The surface this nanobody covers on its target, a thermonuclease family protein from Sphingorhabdus soli, is made of helical residues and the loops beside them. It is rich in alanine and glycine, whose small size leaves the backbone accessible, with some larger hydrophobic, polar and acidic residues mixed in. All the structures and binding effects described here are predictions, and none has been measured.

Target sequence: MLAASLVACAAVSPTTRDREPLSACSVTDGDTLRCQDERVRLLGIDAPEMPGHCRQDRTCVEGDPLESKLALEQAIAQKRLTIERVAKDRYGRTLALVFADKQDVSCILLAGGYAVYVERWDNGRRIHNDCPAAAQ

Starting nanobody: EVQLVESGGGLVQPGGSLRLSCVGSGRTFGNSATGWYRQAPGQEPEFLARIYISGRTNYADSVKGRFTISRDLAKSTVYLQMDYLKPEDTAVYYCNAWNVDLNEEAWGQGTQVTVSS

Residues are numbered sequentially along each chain, without an antibody numbering scheme. Each step makes one change to the template, meaning the best design so far.

## Step 1: Y52S

Y52S, in CDR2, gives a much poorer predicted binder. In the template, the binder's Tyr52 lies across target residues Leu110, Ala111, Gly112 and Gly113, whereas the serine variant cannot be placed on the target with confidence. A flat ring can cover exposed glycine backbone, and serine is probably too small to do that job. Tyr52 stays.

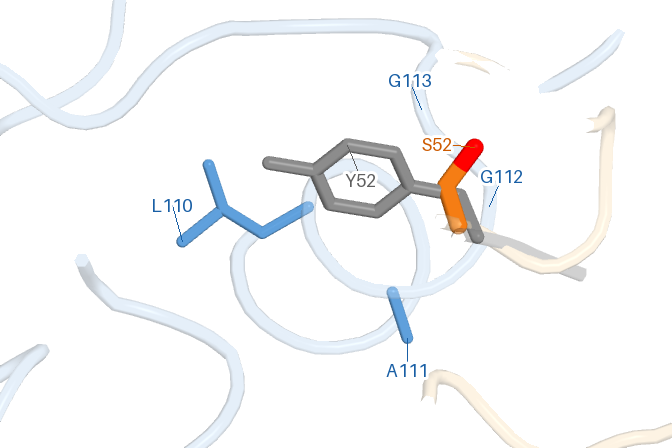
Y52S beside target Leu110 to Gly113, with the old side chain in gray, the new one in orange and the target's residues in blue. In every panel, a dashed line is a polar contact in that particular model; only those that persist from model to model count as bonds in the text.

## Step 2: V100L

The CDR3 change V100L is predicted to be harmless, with no clear gain. The binder's Val100 makes a backbone hydrogen bond to target Gln103. Leucine preserves it, and its longer side chain also reaches target Ile108 and Ala111. That extra hydrophobic contact does not translate into an advantage, so the template keeps valine.

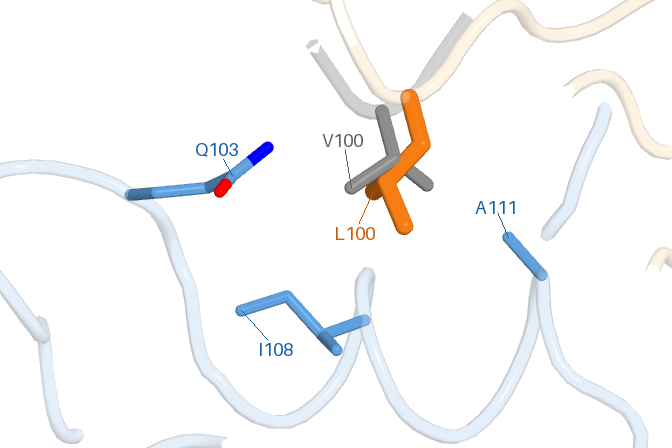
V100L with target Gln103, Ile108 and Ala111.

## Step 3: S54G

S54G is predicted to be very harmful. Ser54, in the binder's CDR2, makes two hydrogen bonds to the backbone of target Gly112, one from its own backbone and one from its hydroxyl, and rests against target Tyr114. With glycine, no reliable binding arrangement emerges. Losing the hydroxyl and loosening the loop could both contribute, and the change is dropped.

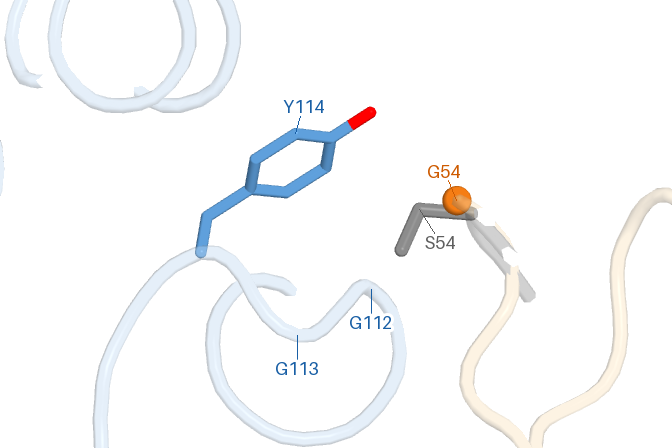
S54G near target Gly112, Gly113 and Tyr114.

## Step 4: N96D

With N96D, the nanobody is a poorer predicted binder. Its Asn96, at the base of CDR3, sits against target Ala133, while the variant's placement is uncertain. Aspartate has nearly the same shape as asparagine, so the likely cost is putting a negative charge beside a nonpolar residue that cannot compensate for it. The template is unchanged.

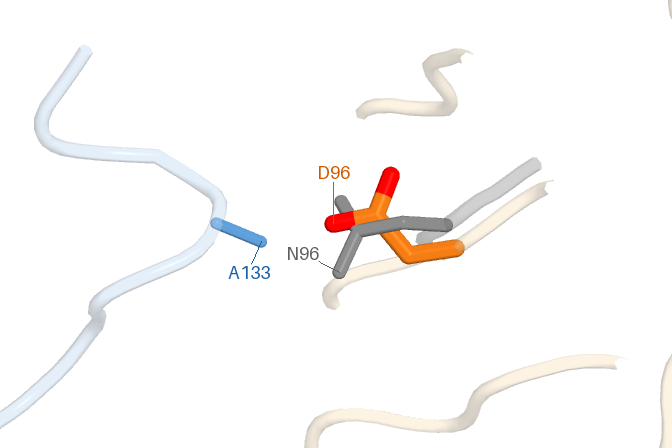
N96D next to target Ala133.

## Step 5: Y52W

Y52W makes a far poorer predicted binder. The tyrosine's fit over target Leu110 to Gly113 gives way to a complex too uncertain to interpret. Since serine also does badly here, the site seems to need a particular size and shape, which the broader double ring of tryptophan may exceed. Tyrosine is retained.

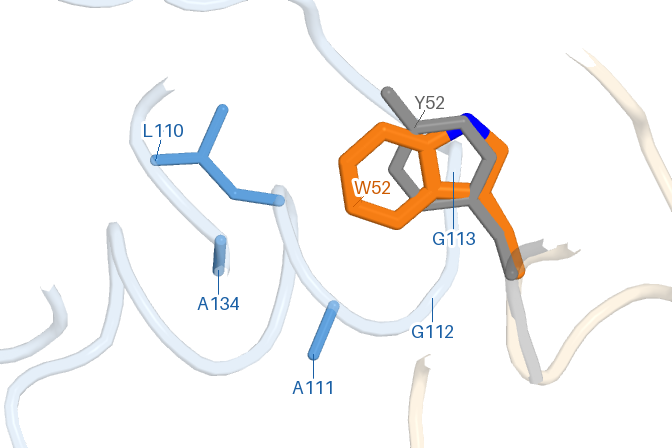
Y52W with target Leu110 to Gly113 and Ala134.

## Step 6: S54F

The change S54F is predicted to be strongly harmful. Phenylalanine cannot reproduce the serine hydroxyl's bond to target Gly112, and although target Tyr114 offers an aromatic neighbour, the variant finds no convincing way to dock. Both removing and enlarging this side chain are costly, which suggests that a small hydrogen bond donor suits the position. Ser54 remains in the binder.

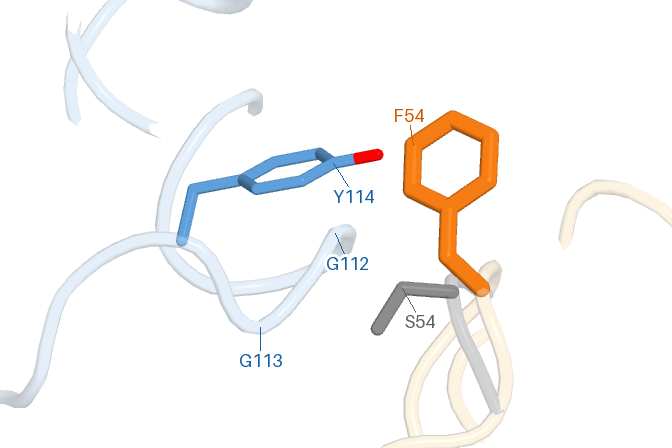
S54F laid onto the template's pose, beside target Gly112, Gly113 and Tyr114.

## Step 7: A33L

A33L, in CDR1, yields a better predicted binder. The binder's Ala33 touches only target Ala111, whereas leucine reaches both Ala111 and Ala134, linking two segments of the target surface. Small alanines leave room for a larger hydrophobic partner, and filling that room plausibly explains the gain.

Some contacts disappear along the way. Binder Arg50 loses its hydrogen bond to the backbone of target Ala133, binder Glu105 no longer rests on that alanine, and binder Ser54 gives up its backbone-to-backbone bond with target Gly112. The balance is still favorable, and the Leu33 design becomes the template.

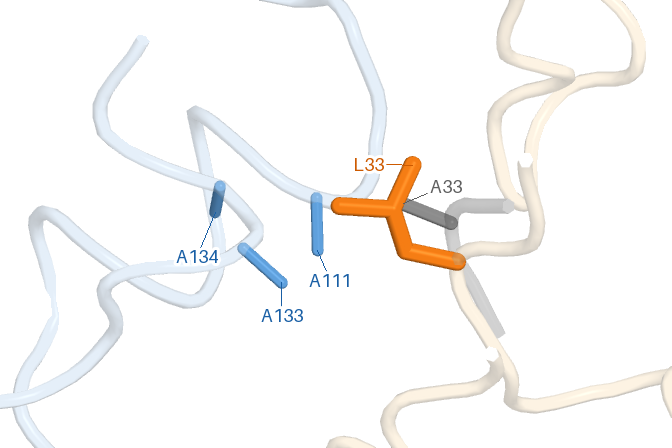
A33L with target Ala111, Ala133 and Ala134.

## Step 8: V100Y

On the new template, V100Y is predicted to be very harmful. The binder's Val100 now touches target Ile108 as well as bonding through its backbone to target Gln103, but the tyrosine variant has no dependable modelled position. Leucine is tolerated in step 2, so the trouble may be the bulk and rigidity of the ring, or its polar tip. Valine stays.

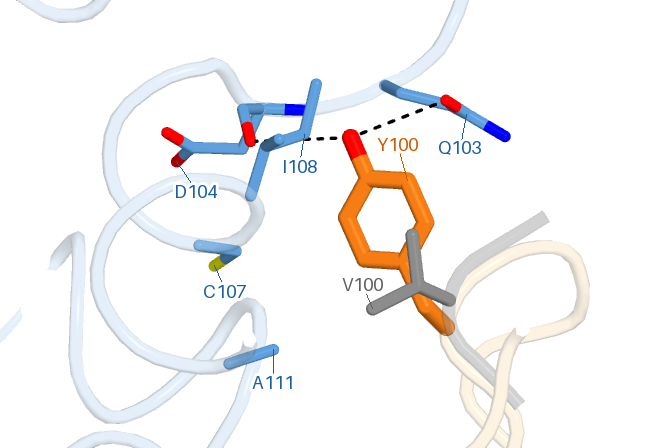
V100Y among target Gln103, Asp104, Cys107, Ile108 and Ala111.

## Step 9: Y52F

The Y52F variant is neither a better nor a poorer predicted binder. Phenylalanine covers target Ala111, Gly112 and Gly113, just as tyrosine does in this template. The two side chains differ only by a hydroxyl, so this comparison points to the six-membered ring as the part that matters. With nothing gained, the template keeps Tyr52.

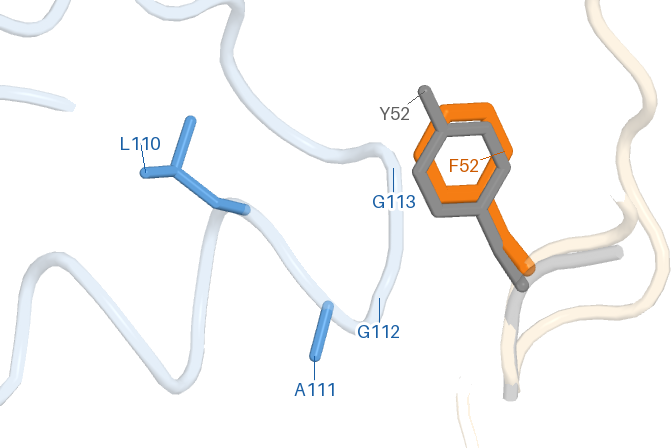
Y52F alongside target Leu110, Ala111, Gly112 and Gly113.

## Step 10: D101G

D101G, in CDR3, is predicted to be harmless. The binder's Asp101 only grazes target Gln103, and the same is true of glycine. Removing a whole charged side chain to so little effect suggests that this position lies at the margin of the interface. The change is not carried forward.

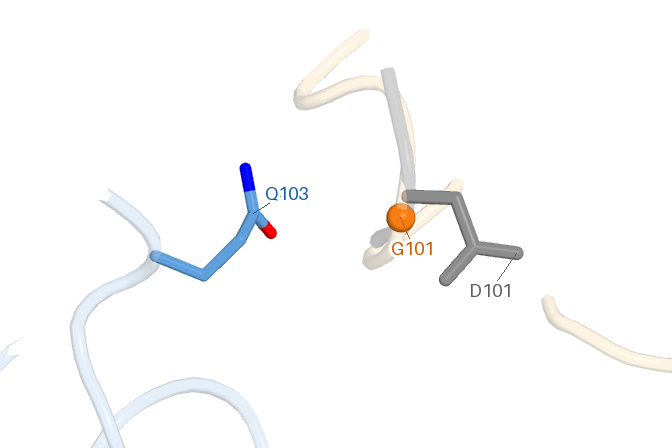
D101G near target Gln103.

## Step 11: N103D

N103D leaves the nanobody about as good a predicted binder as before. Its Asn103, also in CDR3, makes only marginal contact with target Asp130, as does the new aspartate. Two acids might be expected to repel, but these are probably too loosely associated and too exposed to water for it to matter. The template retains asparagine.

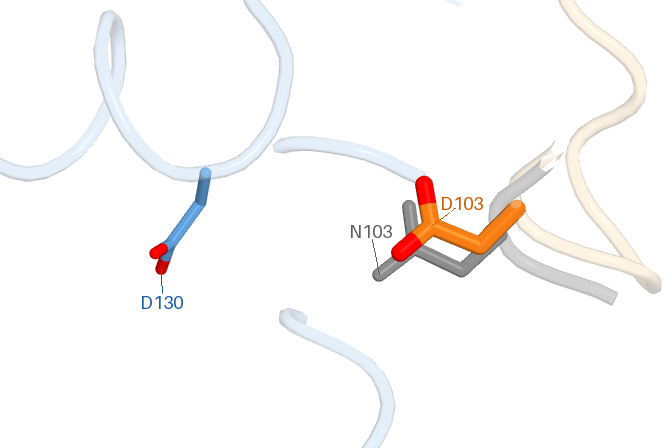
N103D near target Asp130.

## Step 12: Y52W with Leu33

Applied to the Leu33 template, Y52W is again predicted to be very harmful. Tyrosine lies over target Ala111, Gly112 and Gly113, while the tryptophan variant once more lacks a trustworthy placement. Getting the same result in two backgrounds strengthens the inference that the larger ring fits this spot badly. The change is discarded.

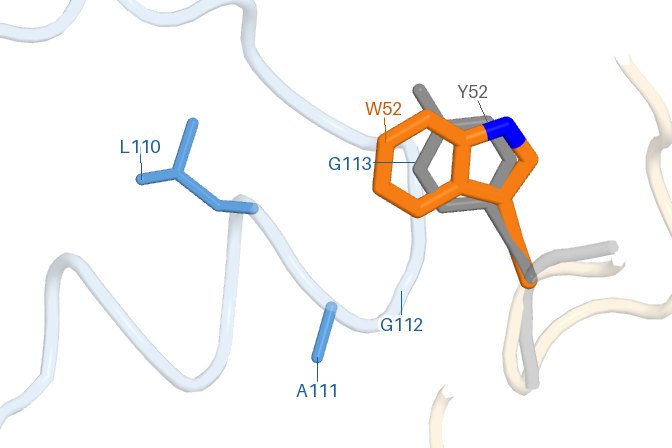
Y52W shown with target Leu110 to Gly113.

## Step 13: I53T

The CDR2 change I53T is predicted to be helpful. The binder's Ile53 rests against target Ala111 and shares a backbone-to-backbone hydrogen bond with it. Threonine keeps both interactions and adds side-chain hydrogen bonds to the backbone of target Ala111 and Gly112.

Both side chains branch at the beta carbon, but threonine carries a hydroxyl where isoleucine has only hydrocarbon. The gain probably comes from giving exposed target backbone a polar partner while preserving the local shape. Thr53 joins Leu33 in the template.

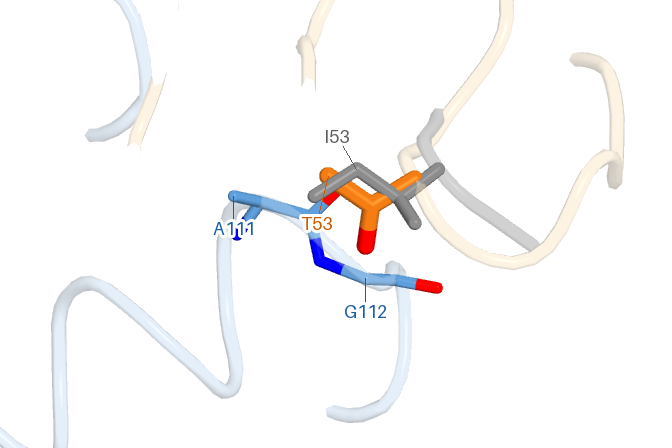
I53T with target Ala111 and Gly112.

## Step 14: Y52M

Y52M produces a much poorer predicted binder. Methionine touches the same target residues as tyrosine, Ala111, Gly112 and Gly113, so its own contacts do not explain the drop. Elsewhere, binder Leu33 loses contact with target Ala111 and binder Ser54 with target Tyr114, although binder Arg50 regains its bond to the backbone of target Ala133. A flexible chain may seat the surrounding loops less well than a flat ring does. Tyr52 is kept.

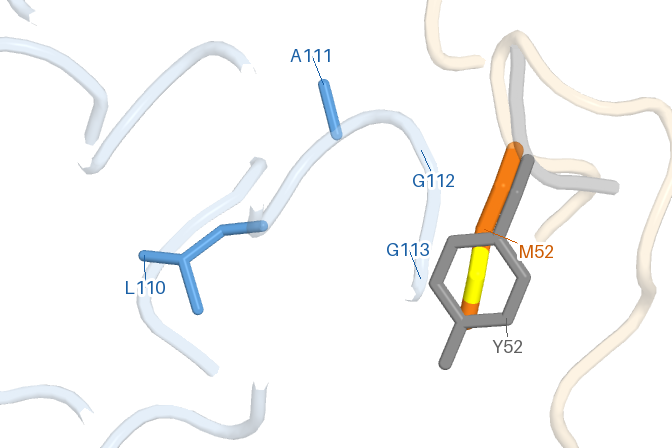
Y52M beside target Leu110 to Gly113.

## Step 15: Y52S with Leu33 and Thr53

In this background too, Y52S is predicted to be strongly harmful. This time the contacts can be read: serine touches target Gly112 and hydrogen bonds to its backbone, but does not cover Ala111 and Gly113 as tyrosine does. Binder Thr53 also loses its bond to target Gly112, and binder Ser54 comes away from target Tyr114.

Other contacts appear, with binder Tyr37 bonding to target Gln136, binder Arg50 bonding to the backbone of target Ala134, and binder Arg56 touching target Gly113. These scattered additions apparently cannot make up for the missing ring, and the template stands.

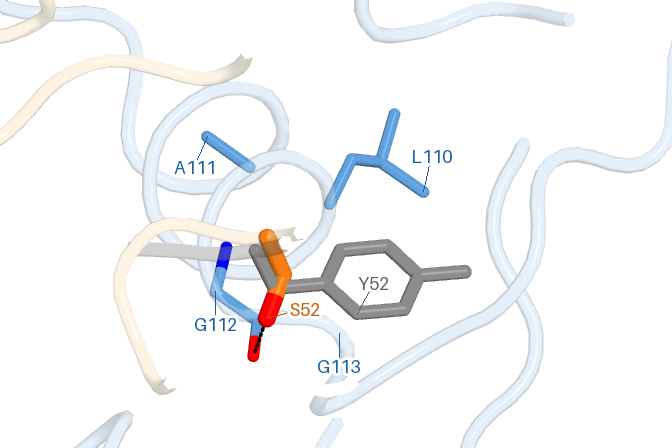
Y52S shown with target Leu110, Ala111, Gly112 and Gly113.

## The resulting design

The best design carries A33L and I53T. It is a far better predicted binder than the starting nanobody, though confidence in its modelled interface is moderate.

Final sequence: EVQLVESGGGLVQPGGSLRLSCVGSGRTFGNSLTGWYRQAPGQEPEFLARIYTSGRTNYADSVKGRFTISRDLAKSTVYLQMDYLKPEDTAVYYCNAWNVDLNEEAWGQGTQVTVSS

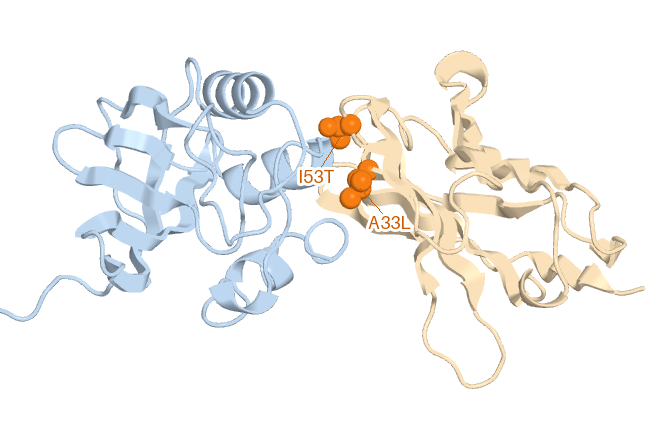
The whole final complex, with the target in pale blue, the binder in pale orange and the side chains changed by A33L and I53T as orange spheres.

## What this target wants

The predictions favor a binder whose CDR2 closely matches the target's Ala111 to Tyr114 stretch. That means a six-membered aromatic ring at binder position 52, either tyrosine or phenylalanine, followed by the small hydroxyl-bearing Thr53 and Ser54 to hydrogen bond with the target backbone. In CDR1, leucine is preferred to alanine at position 33, where it spans target Ala111 and Ala134.

Around this core, binder Trp98 lies against target Cys107, Ala111, Cys131, Ala133 and Ala134, and binder Arg56 forms a salt bridge with target Glu67. Neither is varied, so their importance is inferred from contacts alone. Binder position 100 bonds to target Gln103 through its backbone and accepts valine or leucine, while positions 101 and 103 are indifferent to the changes tried.

On the binder, the predictions argue against serine, methionine or tryptophan at 52, glycine or phenylalanine at 54, aspartate at 96 and tyrosine at 100. Overall, they favor hydrophobic side chains sized to this alanine- and glycine-rich surface, with small polar partners where its backbone is exposed.